# Side-chain replacements in a minibinder against a molybdopterin synthase subunit

The target is the molybdopterin synthase sulfur carrier subunit from Bacteroidota.

Target sequence: MEITVLAFGIAKDIFGRESVQISLGKNTDIASLKEILEEQYPKLKELASYMIAVNDEYAHADIVINTGDEIAIIPPVSGG

Starting minibinder: PSEEERRERERLKRELVERFIEFRNAILRAESARRRIREIIEGRAPGSVEELERLIKDYEEYKRIEKINFEAVKRLLRLLY

Modelled complex:
Amino acid sequence: MEITVLAFGIAKDIFGRESVQISLGKNTDIASLKEILEEQYPKLKELASYMIAVNDEYAHADIVINTGDEIAIIPPVSGG
Amino acid sequence: PSEEERRERERLKRELVERFIEFRNAILRAESARRRIREIIEGRAPGSVEELERLIKDYEEYKRIEKINFEAVKRLLRLLY
């Protein structure tokens, strides 16, 4: 299945654009998505603790991704 | 950029940090409520019906706070970066 992954902040620089299309197998969970993204975009590993949101909600590692879900990469934000 | 533009940008950056902290805190509190609910329902911890009702309300409120602050974080990231 094809899903769209939105990028914000430094994640846009890593993807080179505001969103990317990722091809996933059936029953792919968030933990697996992270592995797939880090394999395709190795600099993502340098963000330390980025988070993934599904349909505007924080997604736990075991949440299964469905067709039509909107995925967002949220970079860590610090005060300085 | 003018001094006013620099001040406004710094204000937006401070708001982004505050909103991100609130977003993270809401996630943690919602997860804590969810875990407690699961433990009671699955019989791993004692809990009354009244406690479950309170935990469910807490969970729903923290998910609402999470969404509100996530929308703010998205908006501020787009404005600043």

Every structure and every effect on binding described here comes from computation, not from experiment.

## Round 1: I27W

Should I27W be considered a downgrade from the template, meaning the best design so far (here, the starting sequence)?

Yes, it is a predicted downgrade. Ile27, in the binder's first helix, rests against target Tyr58, whereas the tryptophan variant cannot be placed reliably on the target. The bulky indole may need more room than this spot offers. Ile27 stays.

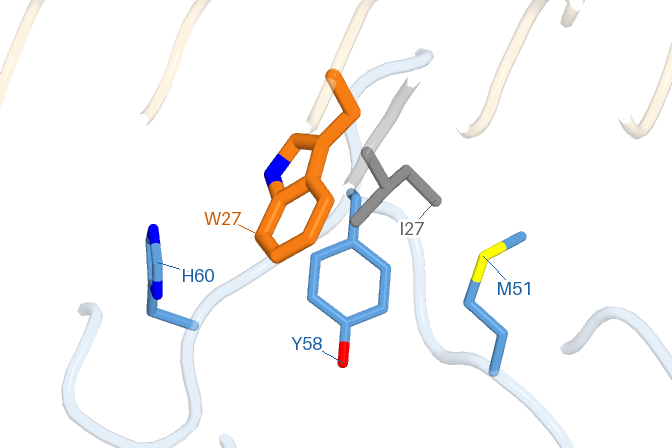
I27W near target Met51, Tyr58 and His60, with the old side chain in gray, the new one in orange and target residues in blue. These views use one predicted model apiece and draw its polar contacts as dashes; the description keeps to bonds found in a majority of the models.

## Round 2: I27M+F70A

Assume I27M+F70A is introduced. Is binding predicted to drop?

Yes, steeply, and the template stands. Binder Phe70, in the second helix, normally lies against target Ala53, Asp56 and Ile74, and the variant has no dependable bound arrangement. Losing the ring is a plausible cause, but this round cannot separate it from the methionine at position 27.

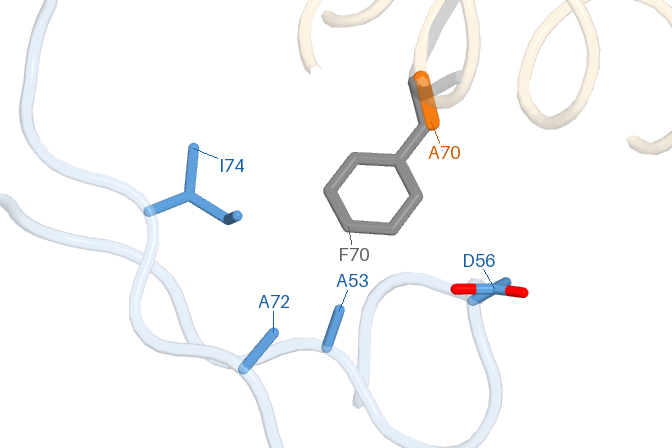
F70A near target Ala53, Asp56, Ala72 and Ile74, with the variant laid onto the earlier design's pose.

## Round 3: I27A

Does I27A weaken binding?

No, it is predicted to strengthen it, and this variant becomes the template. Binder Ala27 still touches target Tyr58. Binder Phe23 now reaches Tyr58 too, and binder Lys63 and Glu66 settle against target Glu57, while binder Val17 and Phe20 lose touch with target Gly79 and Pro76, respectively. The smaller side chain may let both helices sit closer to the target's Glu57–Tyr58 loop.

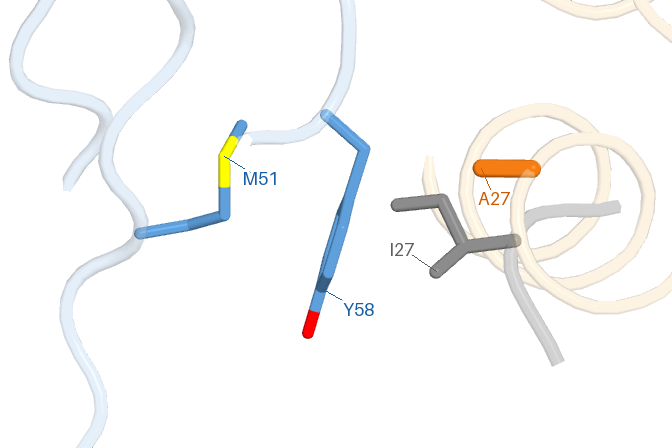
I27A with target Met51 and Tyr58.

## Round 4: F70A

What does F70A alone do to complex formation?

Complex formation is predicted to be strongly disfavored, so the template is unchanged. There, binder Phe70 covers target Met51, Ala53, Ala72 and Ile74, a nonpolar patch on the strands, along with loop residue Asp56. With alanine, no convincing complex emerges. A methyl group is probably too small to bury this surface.

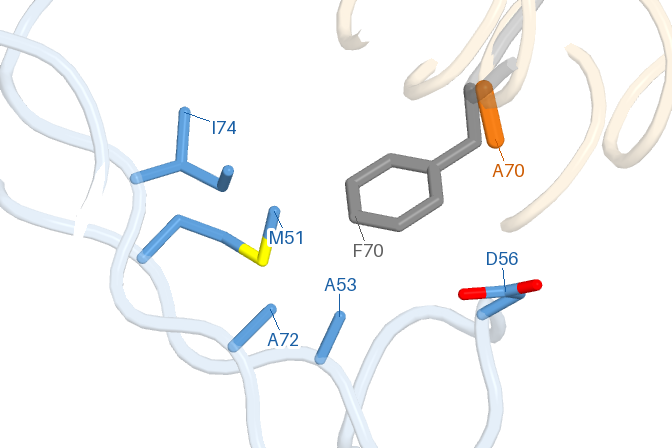
F70A laid onto the earlier design's pose, with target Met51, Ala53, Asp56, Ala72 and Ile74.

## Round 5: F70Y

Is the F70Y variant a step down from the template?

Yes, a large predicted step down, and it is set aside. Tyrosine keeps the aromatic ring of binder Phe70, yet the binder's placement becomes uncertain. The added hydroxyl may crowd the target's nonpolar patch, or be stripped of water without finding a hydrogen-bond partner.

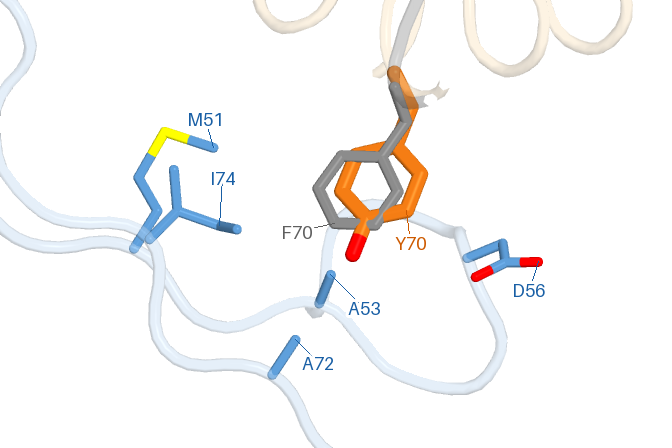
F70Y among target Met51, Ala53, Asp56, Ala72 and Ile74.

## Round 6: E66L

Suppose E66L is made. Is binding expected to fall?

Yes, it is expected to fall sharply, so Glu66 stays. This residue in the binder's second helix leans on target Glu57 and hydrogen-bonds to the backbone of target Tyr58. Leucine's side chain cannot make that bond, which may be why the variant finds no well-defined position.

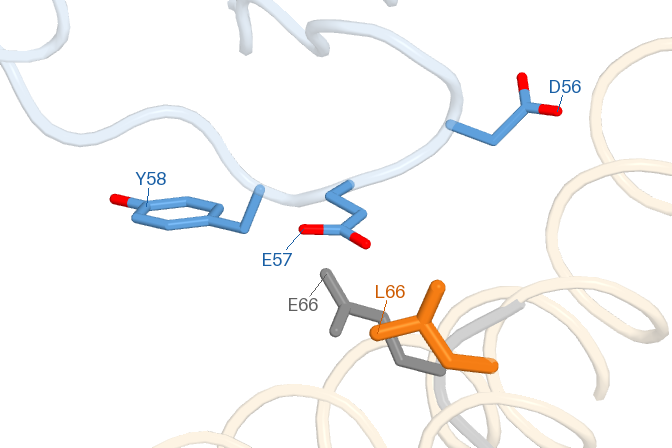
E66L beside target Asp56, Glu57 and Tyr58.

## Round 7: K63H+E71D

Does K63H+E71D weaken binding?

Yes, predicted binding is far weaker, and neither replacement is kept. In the template's second helix, Lys63 forms a salt bridge with target Glu57, while Glu71 sits near the like charge of target Asp56. Histidine is shorter than lysine and mostly neutral, and aspartate retains the negative charge. Either could hurt, but the variant gives no trustworthy structure to show how.

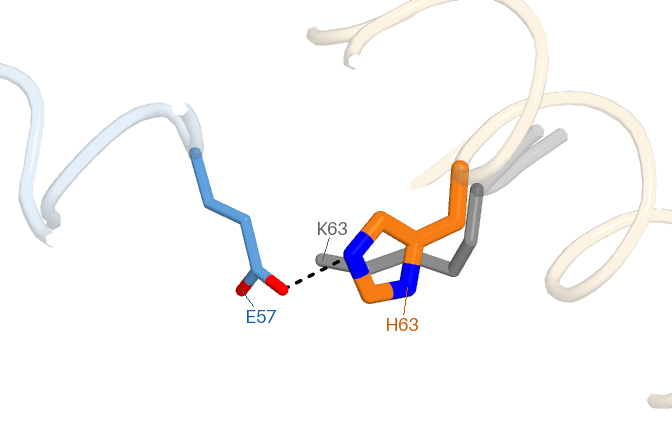
K63H next to target Glu57.

## Round 8: E66L+L77G

How does E66L+L77G affect complex formation?

The complex is predicted to be heavily disfavored, with no settled geometry, and the template holds. Besides removing the hydrogen-bonding group of binder Glu66, the pair deletes the side chain of binder Leu77, which meets target Phe8 and Ile74. Glycine may also loosen the second helix. Since E66L is already very damaging alone, the cost of L77G is unknown.

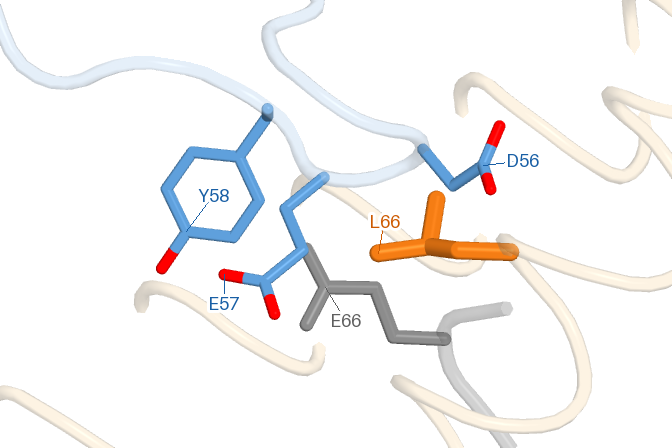
E66L, one of the two replacements, with target Asp56, Glu57 and Tyr58.

## Round 9: E66K+Y81S

Should E66K+Y81S count as a downgrade?

Yes, a severe one by prediction, and it is not carried forward. Lysine at binder position 66 reverses the charge and cannot accept a hydrogen bond from the target backbone. Tyr81, at the binder's tip, touches target Gly9 and bonds through its backbone to target Lys12. Serine could in principle keep that bond, but the modelled complex is too uncertain to tell, and the two effects remain entangled.

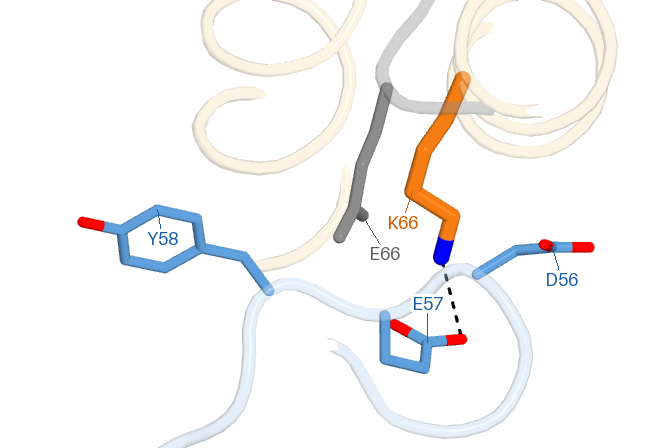
E66K near target Asp56, Glu57 and Tyr58.

## Round 10: K74Y

If K74Y is introduced, is binding predicted to drop?

Yes, by a wide margin, so the template keeps Lys74. This second-helix residue lies along target Phe8 and forms a salt bridge with target Asp56. A ring might seem a good partner for Phe8, yet the variant does not dock reliably. The lost charge, the added bulk or both may be responsible.

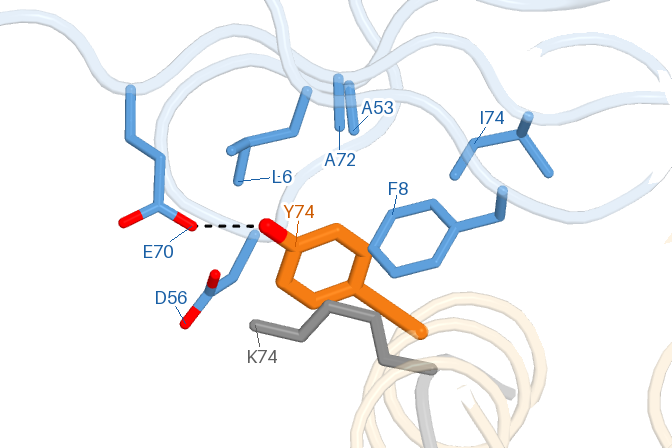
K74Y with surrounding target residues, including Phe8, Asp56, Glu70 and Ile74.

## Round 11: K57R+F70A

Does K57R+F70A weaken binding?

Yes, the computed loss is large, and the pair is dropped. Binder Lys57, in the second helix, has no consistent contact with the target, whereas binder Phe70 covers the nonpolar patch. As with F70A alone, no clear binding mode appears. The missing ring is probably explanation enough, and arginine brings no evident rescue.

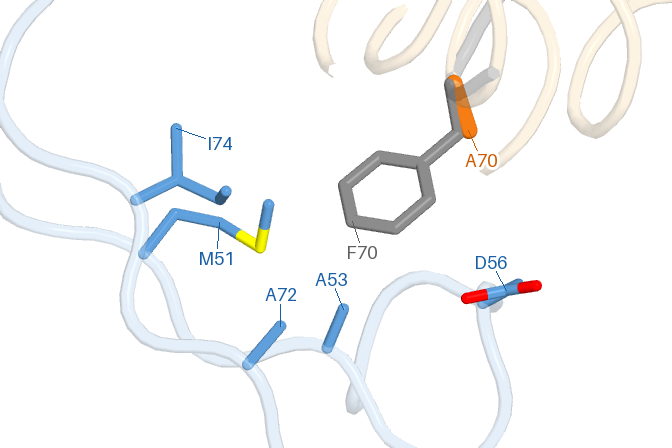
F70A from this variant, overlaid on the earlier design's pose beside target Met51, Ala53, Asp56, Ala72 and Ile74.

## Round 12: F20Y+R24M

What is the outcome of F20Y+R24M for complex formation?

It is predicted to leave complex formation about the same, so the template is retained. In the binder's first helix, Tyr20 contacts target Val77 as Phe20 does, and Met24 rests on target Tyr58, which Arg24 only grazes. The fuller contact brings no net gain. Both replacements may be neutral, or their effects may cancel.

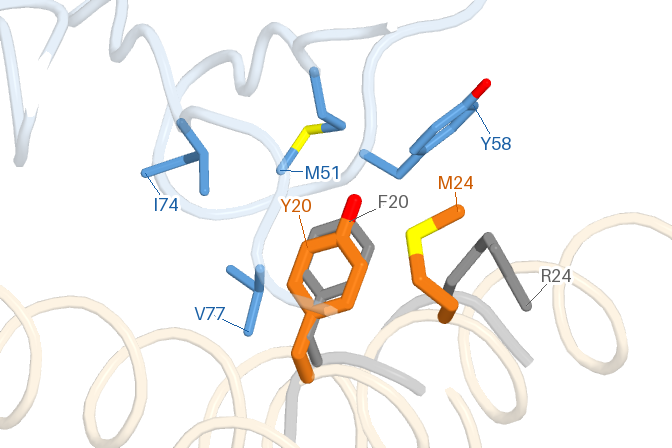
F20Y+R24M with target Met51, Tyr58, Ile74 and Val77.

## Round 13: L16F

Is L16F a downgrade from the template?

Yes, a major predicted downgrade, and Leu16 remains. This residue in the binder's first helix sits against Val77 in a target loop. Phenylalanine is also hydrophobic, yet it leaves the bound orientation unresolved, suggesting that size and shape matter here.

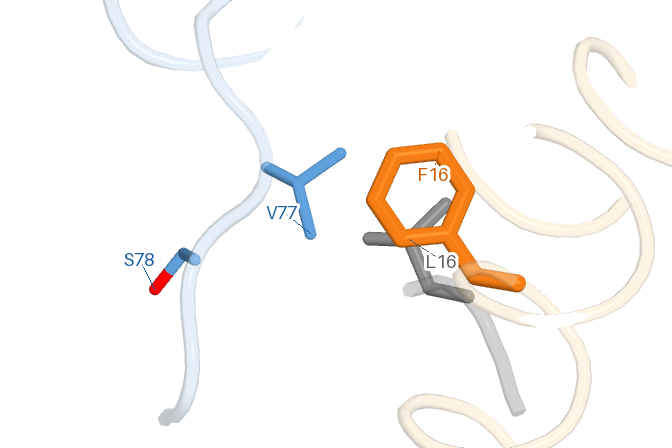
L16F beside target Val77 and Ser78.

## Round 14: E66N

Assume the template receives E66N. Is binding predicted to decline?

Yes, greatly, and the replacement is rejected. Asparagine can form hydrogen bonds, but it is neutral and shorter than binder Glu66, and no credible complex results. Polarity alone seems insufficient: the bond to the backbone of target Tyr58 may need glutamate's reach or charge.

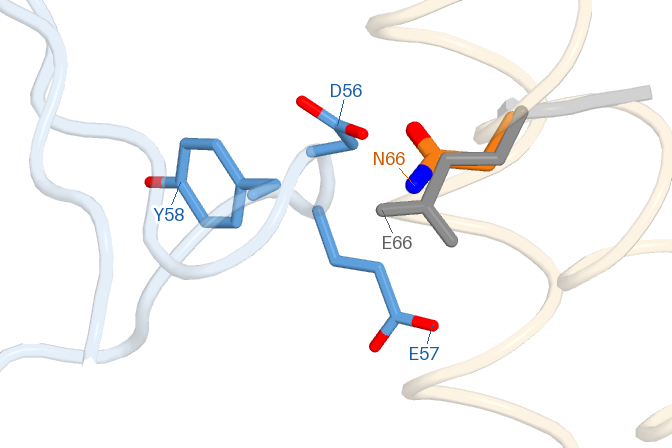
E66N with target Asp56, Glu57 and Tyr58.

## Round 15: F70N

Does F70N weaken binding?

Yes, modelled binding is much weaker, and the template keeps Phe70. A small polar amide is presumably a poor substitute for a ring against target Met51, Ala53, Ala72 and Ile74. As with alanine and tyrosine, the binder's position is left in doubt.

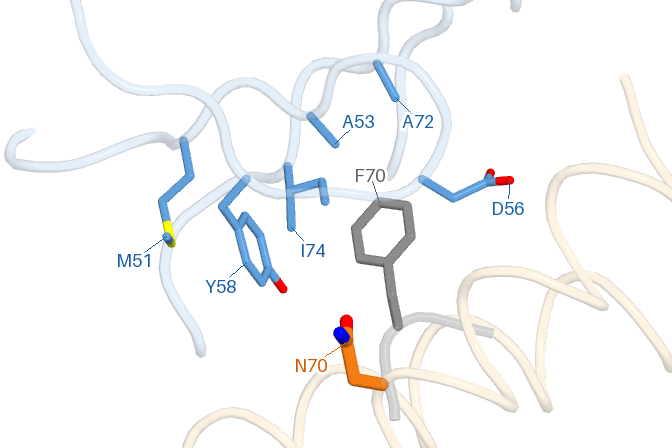
F70N among target Met51, Ala53, Asp56, Tyr58, Ala72 and Ile74.

## Round 16: K67R+E71R

What effect does K67R+E71R have on complex formation?

Complex formation is predicted to be favored, and this variant becomes the template. In the binder's second helix, Lys67 merely touches target Glu57, whereas Arg67 forms a salt bridge with it and also contacts target Asp56. Binder Arg71 replaces the like-charge pairing of Glu71 with a salt bridge to Asp56.

Elsewhere, binder Lys74 gains a salt bridge to target Glu70, binder Val17 regains target Gly79, and binder Ala27 parts from target Tyr58. Better charge matching with the acidic loop probably explains the gain, though neither replacement is tested alone.

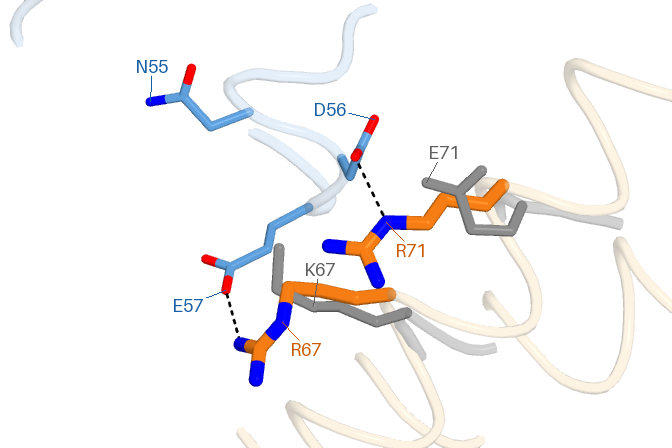
K67R+E71R facing target Asn55, Asp56 and Glu57.

## Round 17: F23Y+F70V

Should F23Y+F70V be considered a downgrade?

Yes, it is a predicted downgrade, and the template stands. Binder Tyr23 preserves Phe23's contacts with target Met51 and Tyr58. Binder Val70 still meets target Asp56 and Ile74 but no longer reaches Met51, Ala53 or Ala72.

Binder Phe20 picks up target Ile74 and Pro76, and binder Arg24 picks up target Met51, while binder Glu66 and Leu77 lose their packing against target Glu57 and Ile74, respectively. Thinner coverage of the nonpolar patch is a likely cause, although F23Y may contribute.

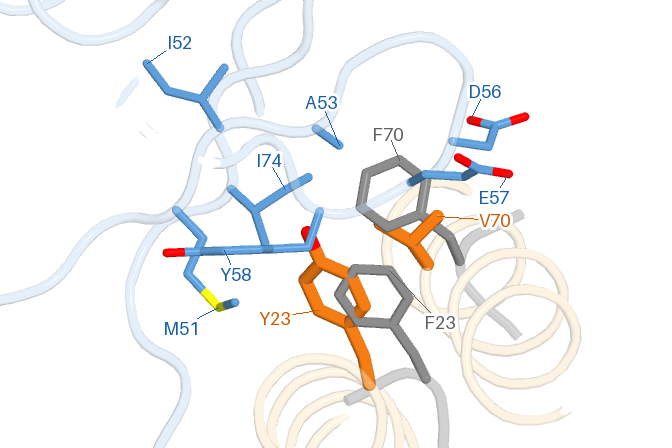
F23Y+F70V with nearby target residues, including Met51, Ala53, Asp56, Tyr58 and Ile74.

## The design with I27A+K67R+E71R

The best design of the series carries I27A+K67R+E71R. It is predicted to bind far better than the start, and its interface is modelled with confidence.

Final sequence: PSEEERRERERLKRELVERFIEFRNAALRAESARRRIREIIEGRAPGSVEELERLIKDYEEYKRIERINFRAVKRLLRLLY

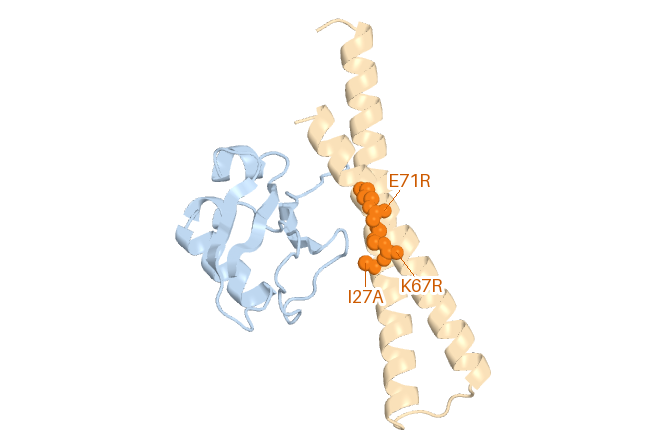
The whole complex, with the target in pale blue, the binder in pale orange and the side chains of I27A+K67R+E71R as orange spheres.

## What this target wants from a binder

The predictions favor phenylalanine at binder position 70, covering target Met51, Ala53, Ala72 and Ile74. Alanine, asparagine and even tyrosine are very costly there, and the pair containing valine also loses ground. Nonpolar binder residues extend this core: Leu16 and Phe20 on target Val77, Phe23 on target Met51 and Tyr58, and Leu77 on target Phe8 and Ile74.

They also favor long, positive side chains at binder positions 63, 67, 71 and 74, facing target Asp56, Glu57 and Glu70. Binder position 66 is the exception near this acidic surface: glutamate, which bonds to the backbone of target Tyr58, is preferred to every alternative tried.

At binder position 27, small alanine fares best, while Tyr20 and Met24 are tolerated together. On the binder, the predictions argue against tryptophan at 27, phenylalanine at 16 and tyrosine at 74, and probably against an acidic residue at 71, next to target Asp56.